Student: What is the starting design, and how does it sit on its target?
The target is a DUF6984 domain-containing protein from Tenacibaculum: MIREIREEEKKLIAHIVKDEIEIPKFIRELKDGGMGSISFDLNKKSIRYESLFNAEFIDSDGLLVDIELTIDEQGNLFEFDFFKVDFNKLINYPKYENLTITKCNI
The binder is a nanobody, numbered sequentially: QVQLVETGGGLVQAGGSLRLSCVASGGYSTRSPHGWFRQAPGKERDFVAGIDMEILPMYYQDSVKGRFTISRDNAKNTVYLQMNSLKPEDTAVYYCKAHYHLNHNIWLQRSVWGRGTLVTVSS

Folding the sequences together gives this model.
Amino acid sequence: MIREIREEEKKLIAHIVKDEIEIPKFIRELKDGGMGSISFDLNKKSIRYESLFNAEFIDSDGLLVDIELTIDEQGNLFEFDFFKVDFNKLINYPKYENLTITKCNI
Amino acid sequence: QVQLVETGGGLVQAGGSLRLSCVASGGYSTRSPHGWFRQAPGKERDFVAGIDMEILPMYYQDSVKGRFTISRDNAKNTVYLQMNSLKPEDTAVYYCKAHYHLNHNIWLQRSVWGRGTLVTVSS
Repeated sequence: MIREIREEEKKLIAHIVKDEIEIPKFIRELKDGGMGSISFDLNKKSIRYESLFNAEFIDSDGLLVDIELTIDEQGNLFEFDFFKVDFNKLINYPKYENLTITKCNI
Repeated sequence: QVQLVETGGGLVQAGGSLRLSCVASGGYSTRSPHGWFRQAPGKERDFVAGIDMEILPMYYQDSVKGRFTISRDNAKNTVYLQMNSLKPEDTAVYYCKAHYHLNHNIWLQRSVWGRGTLVTVSS
């Protein structure tokens, strides 16, 4: 489903990219069982190039969630990927201060 | 197209061991997160064990902790579930699931299931 980016999504991504990369107004929800992954490749023509940011957080059920922000070959945002370790849905969307950062190339 | 194939199921006596394999094909890496699930007759598919990308944590359902071990061999594109001290209540069809990174957003689905392998633990 294509929709406007949510405020909580935009705020988190804005903390990560700090005006270095434009955050699109519209995104595609990915079918990941409700883990919260979104794509910025609305026309399905971009190619994933590089991971800019990796982090982890603990969801409110105590389970680990990995996140990754990537860019395409043109340097535009490609995908914001969430993986919860038991494949279950995300309960609470994280804030930047909740993240343990494992990679940041911005 | 990404595909997962489970092998290693079979009939085993209680207290025995089996090792399940999940072989991945179709242009993604076993470095992607994987999980094992099981479905007993008449029950819903239930999470058993998960392994994250290259950095462990591994996560286990409480009923299998200390008995089951998930691992991977990236050179063979294979994820394993070592099952020791098997009990009759472990009898189920075991499924592998992968959460994978797309090189292109052709698909709306981010995960794939294997076709399952039957494990029967007799008393």

Tutor: Its CDR1, CDR2 and framework residues rest on target L63, L64, F83, V85, D86 and F87. CDR3 reaches target L30 to D32, K44 to R48, and the acids E79 and D81. All structures and binding effects here are computed predictions, not measurements.

Student: The first step is D52L, in CDR2. Is it predicted to outperform the starting design?

Tutor: No, they are on par. D52 packs on target F83, close to the like-charged D66. Leucine removes that charge and adds contact with target V85, but two CDR3 hydrogen bonds disappear, perhaps cancelling the benefit. The starting design remains the incumbent, our best so far.

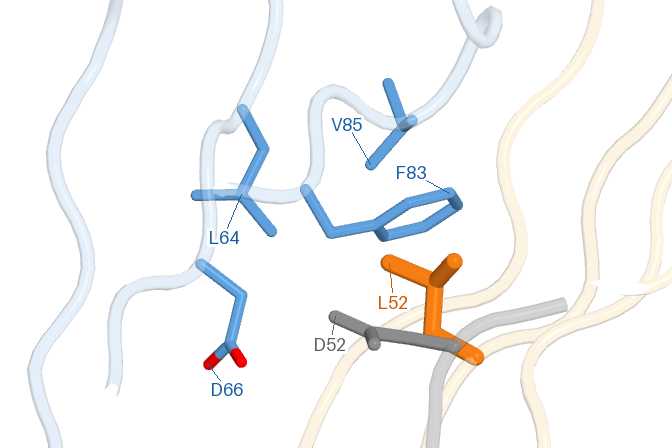
D52L near target D66, F83 and V85, with the old side chain gray, the new one orange and target residues blue. Each close-up shows one of several predicted models, with close polar atoms joined by dashes; the description keeps to bonds found in a majority of the models.

Student: Compare D52E with the incumbent: which is predicted to bind more tightly?

Tutor: The incumbent. With glutamate, the complex cannot be placed reliably. The longer side chain may push its negative charge closer to target D66, though no dependable contacts confirm that.

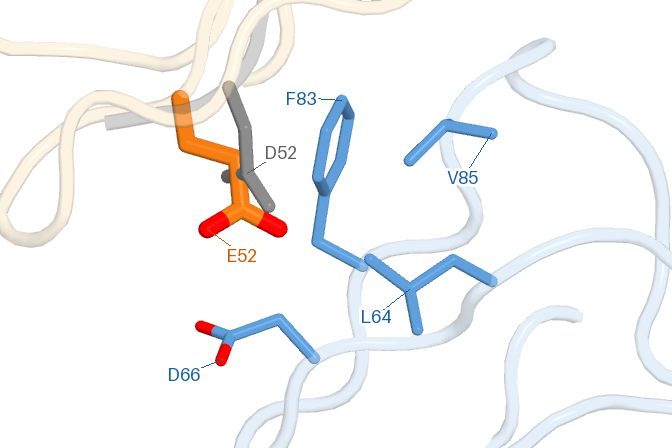
D52E beside target L64, D66 and F83.

Student: How does P57R/L108E/S111T change predicted affinity?

Tutor: It probably raises it, and this becomes the incumbent. In CDR2, R57 keeps proline's contact with target L64 and adds a salt bridge to E56. In CDR3, E108 retains leucine's backbone bond to target K31 and pairs with R28 and K44, while T111 gains contact with D32. Complementary charges plausibly help, but no single mutation can take the credit.

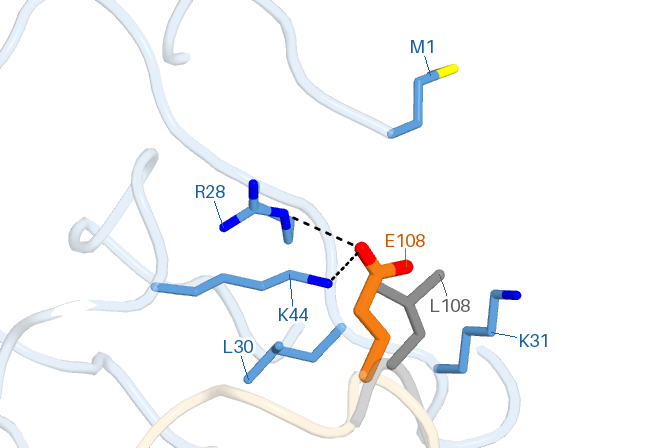
L108E among target R28, K31 and K44.

Student: Is N103Y/N105G/R110G, all in CDR3, expected to beat the incumbent?

Tutor: No, it underperforms. Y103 rests on target R48 without asparagine's backbone bond. G105 gives up hydrogen bonds to target S39 and D41 and packing on F78. G110 loses the salt bridge to target E79 and the backbone bond to K31. Any of these losses could matter.

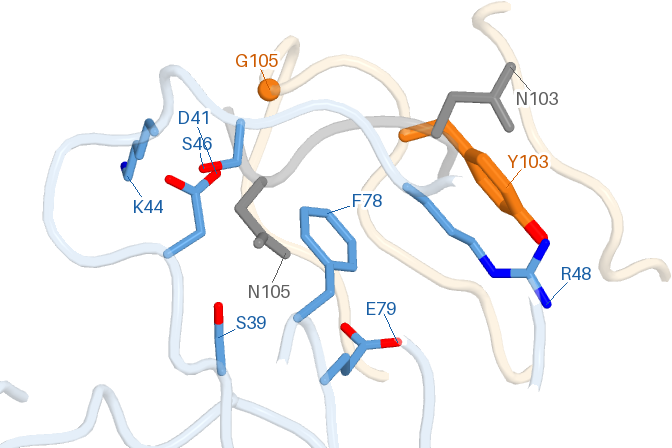
N105G and N103Y near target S39, D41, R48 and F78.

Student: Which should bind more tightly, P33A/K97H/R110Q or the incumbent?

Tutor: The incumbent, by a wide predicted margin; the variant finds no convincing placement. In the incumbent, P33 touches target F83, K97 lies against F87, and R110 pairs with E79. Neutral glutamine cannot form that salt bridge, but the three effects are inseparable here.

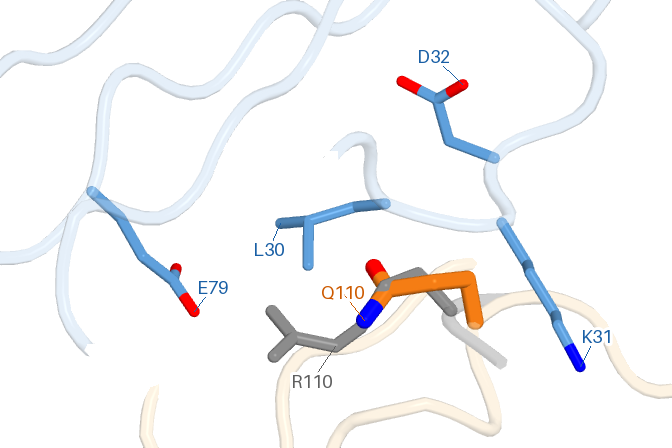
R110Q beside target L30, K31, D32 and E79.

Student: What does H101L, in CDR3, do to predicted affinity?

Tutor: It probably raises it, so we carry it forward. Histidine hydrogen-bonds to target D81, whereas leucine only grazes that residue. The contacts don't explain the gain.

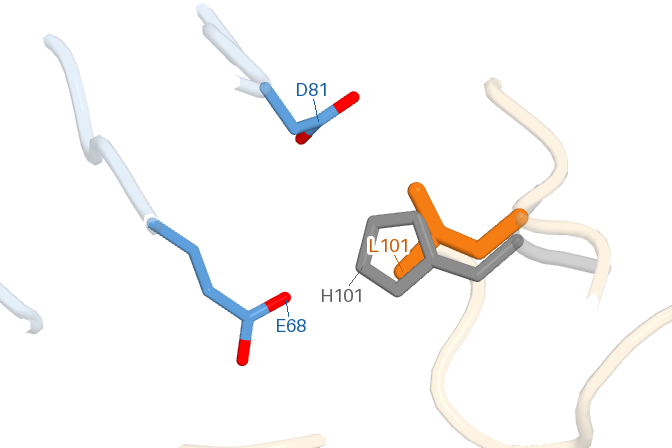
H101L near target E68 and D81.

Student: Would N105P be predicted to outperform this incumbent?

Tutor: No, it falls far short. N105 hydrogen-bonds to target S39 and packs against D41 and F78. Proline keeps only the F78 contact, and binder N103 loses its backbone bond to target R48. Proline offers no hydrogen-bond donor, and its rigid ring may distort the loop.

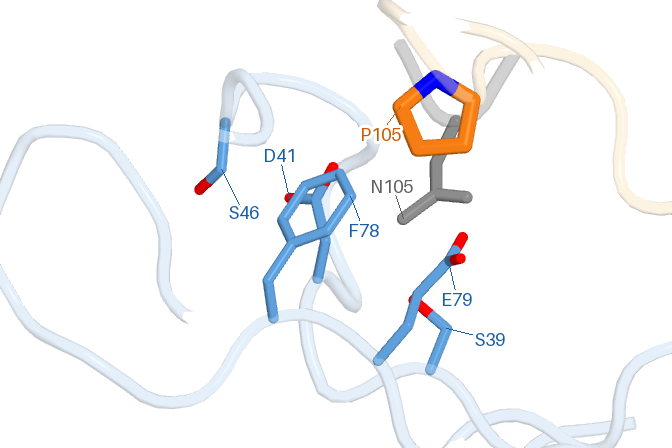
N105P next to target S39, D41 and F78.

Student: Between P33I/Y59N and the incumbent, which has the stronger predicted binding?

Tutor: The incumbent, by far. In CDR1, I33 extends proline's contact with target F83 to F87. In CDR2, however, N59 touches only target V85, where tyrosine also covers L63. Losing the ring over that hydrophobic patch may be costly, although isoleucine could share the blame.

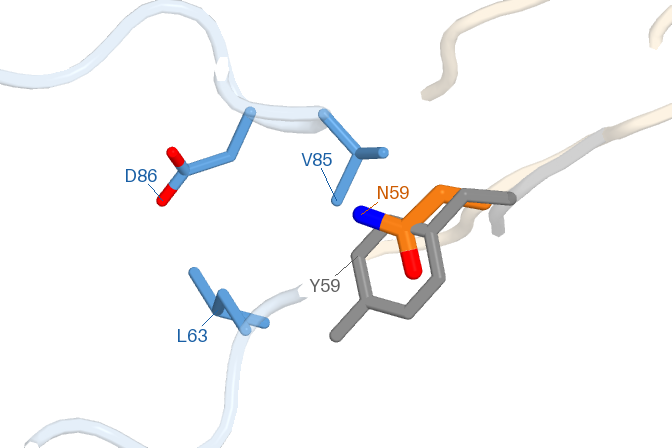
Y59N beside target L63, V85 and D86.

Student: How is D52R/R110V expected to affect affinity?

Tutor: It probably lowers it sharply, leaving no trustworthy pose. Arginine at 52 could in principle complement target D66, while valine at 110 cannot pair with E79. With both changed together, R52 cannot be judged on its own.

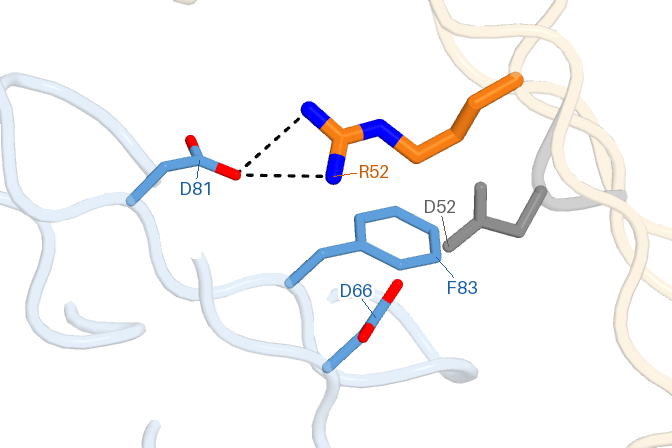
D52R near target D66, D81 and F83.

Student: Does H34Q/I55M/R110Y come out ahead in the predictions?

Tutor: No, far behind, with its placement unresolved. In the incumbent, H34 only brushes target F87, and I55 brushes E56 and D66. R110 has much more to lose, so its replacement by uncharged tyrosine is the likeliest cause, though not an isolated one.

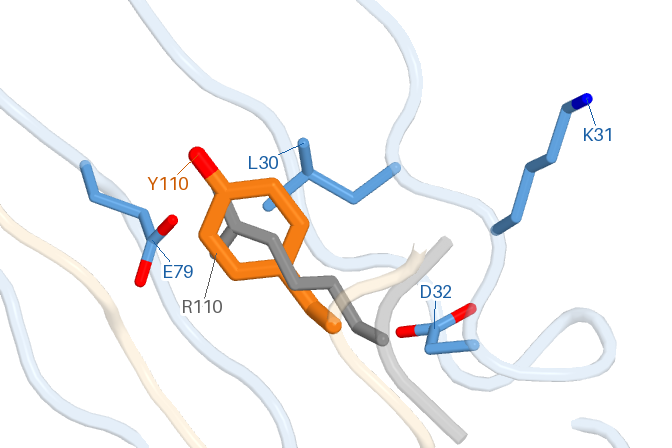
R110Y with target L30, K31, D32 and E79.

Student: Compare Q109R with the incumbent: which is the tighter modelled binder?

Tutor: The incumbent, by a lot; the variant has no reliable pose. Q109, in CDR3, hardly meets target K31, so its contacts don't explain such a drop. A positive charge near that lysine might be unwelcome, but that is conjecture.

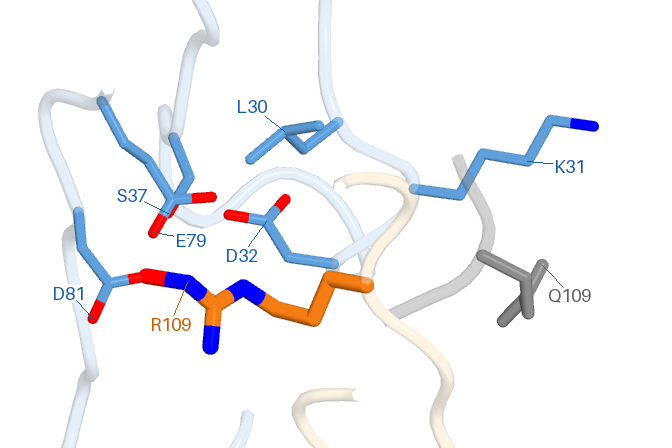
Q109R near target K31, D32 and E79.

Student: How does R110L alone change predicted affinity?

Tutor: It probably lowers it greatly, and the docking becomes uncertain. R110 packs on target L30 and D32, bonds backbone to backbone with K31, and pairs with E79. Leucine offers a greasy surface but no charge, suggesting that packing alone is insufficient.

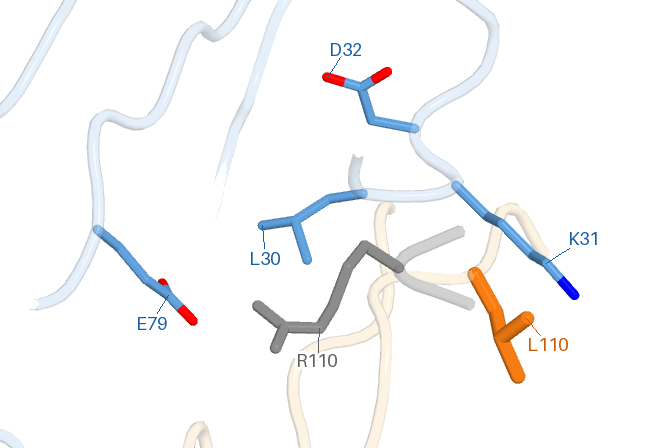
R110L beside target L30, K31, D32 and E79.

Student: Is the polar alternative, R110N, predicted to beat the incumbent?

Tutor: No, it does far worse, also without a dependable pose. Asparagine can hydrogen-bond, but it is short and neutral. Arginine's reach and charge toward target E79 seem to be what this position needs.

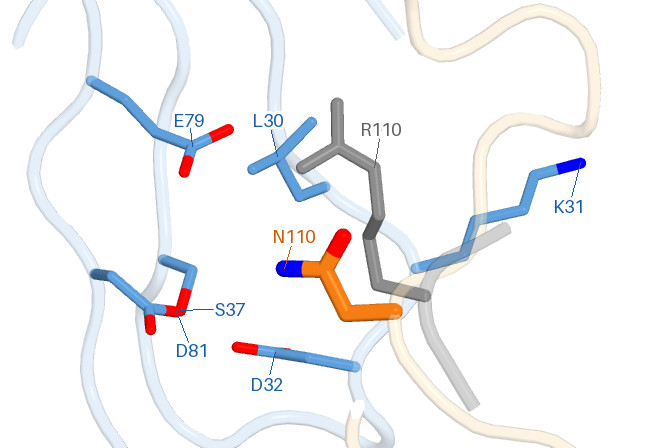
R110N near target K31, D32, E79 and D81.

Student: Which is expected to bind more tightly, Y59G or the incumbent?

Tutor: The incumbent, by a large margin. Tyrosine covers target L63 and V85, while glycine makes no lasting contact. This single mutation supports the inference from Y59N that the patch needs a substantial side chain over it.

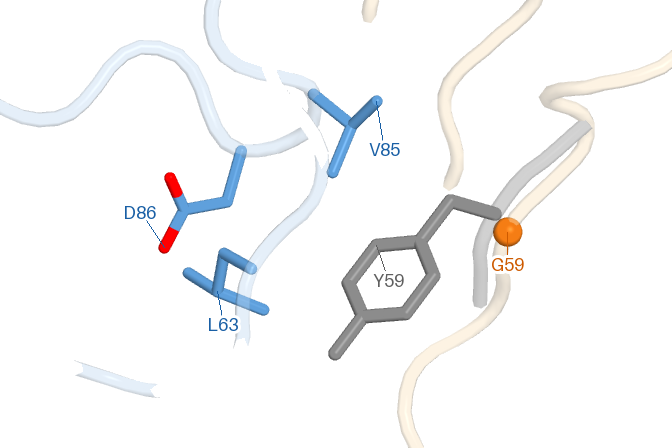
Y59G beside target L63, V85 and D86.

Student: What is the predicted effect of R31K/R110I on affinity?

Tutor: Probably a steep fall, with no credible placement. Binder R31, in CDR1, pairs with target E68 but lies near the like-charged R48. Lysine conserves its charge, whereas isoleucine removes the charge at 110. Given the single mutations there, R110I could account for the result.

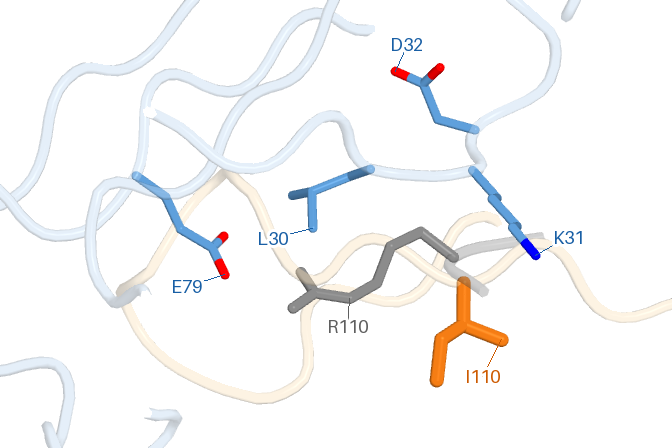
R110I, with the variant overlaid on the earlier design's pose, near target L30, K31, D32 and E79.

Student: Is P33L/D52L predicted to outperform the incumbent?

Tutor: Yes, by a wide margin, and it becomes the incumbent. Where proline touches only target F83, L33 also reaches M35, V85 and F87. L52 drops the negative charge beside target D66 and packs on L64, D66, F83 and V85. Together they plausibly bury this hydrophobic surface better. D52L alone made no clear difference in the starting design, but P33L is untested alone, so we cannot divide the credit.

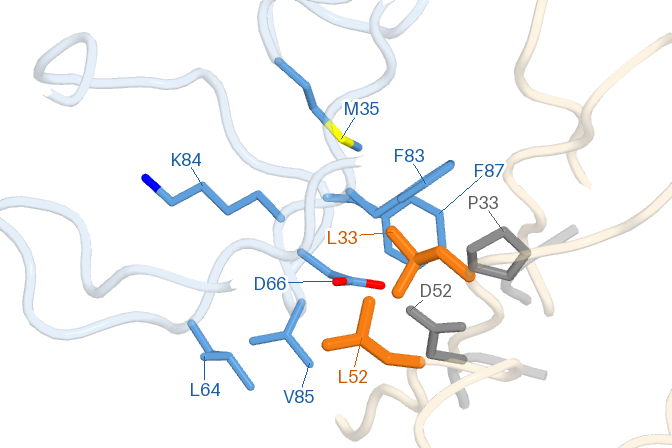
P33L and D52L against target M35, L64, F83, V85 and F87.

Student: Compare H99K, in CDR3, with that incumbent: which should bind more tightly?

Tutor: H99K, according to the prediction, so it is kept. Lysine preserves histidine's packing on target D32, M35 and F83. Its charged tip adds a salt bridge to D32 and hydrogen bonds to S37 and the F82 backbone, which likely outweigh a few contacts lost elsewhere in the loop.

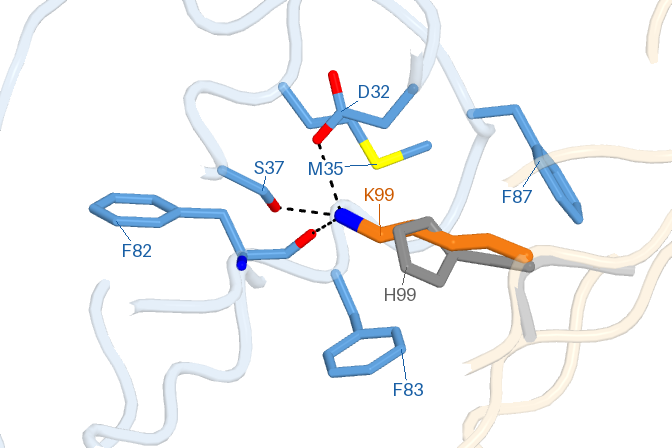
H99K among target D32, M35, S37, F82 and F83.

Student: How does N103L change predicted affinity?

Tutor: It probably leaves it unchanged, so the incumbent stays. Leucine keeps the backbone bond to target R48 and adds packing on I47 and R48, to no evident benefit. The backbone may matter more than the side chain here.

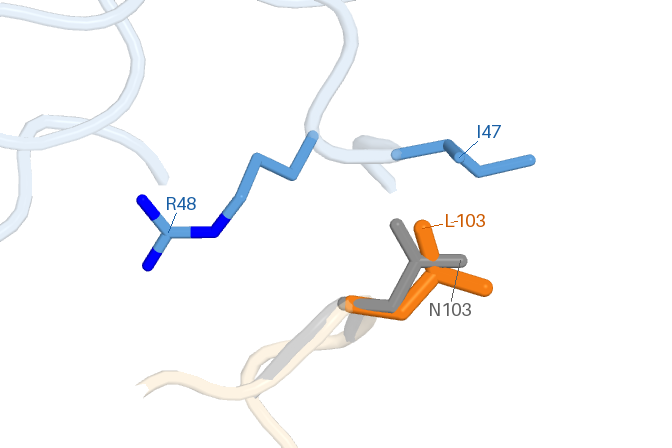
N103L beside target I47 and R48.

Student: Which design is best overall?

Tutor: The one carrying P33L/D52L/P57R/H99K/H101L/L108E/S111T. It is predicted to bind far better than the start, with a confidently modelled interface.
Its sequence is: QVQLVETGGGLVQAGGSLRLSCVASGGYSTRSLHGWFRQAPGKERDFVAGILMEILRMYYQDSVKGRFTISRDNAKNTVYLQMNSLKPEDTAVYYCKAKYLLNHNIWEQRTVWGRGTLVTVSS

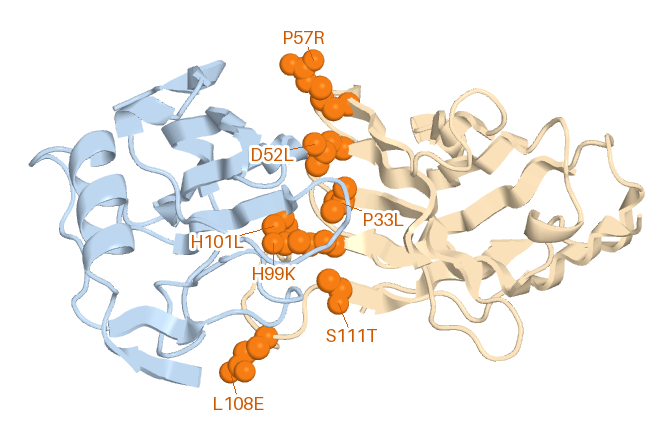
The final complex, with the target pale blue, the binder pale orange and side chains that differ from the start as orange spheres.

Student: So what does this target want from a binder?

Tutor: The predictions favor hydrophobic cover for target M35, L63, L64, F83, V85 and F87, supplied by leucines at binder positions 33 and 52 and tyrosine at 59.

Around that, they favor matched charges: binder R110 with target E79, and binder K99 with target D32. Binder R57 with target E56 and binder E108 with target R28 fit the pattern, though they arrived together. Binder N105 supplies hydrogen bonds to target S39 and D41, while the backbones at 103, 108 and 110 hold target R48 and K31. Leucine is preferred to histidine at 101, for unclear reasons.

They argue against shrinking Y59, and against glutamate at 52, proline at 105 or arginine at 109. Above all, they favor keeping R110, since every variant that replaces it is predicted to bind worse.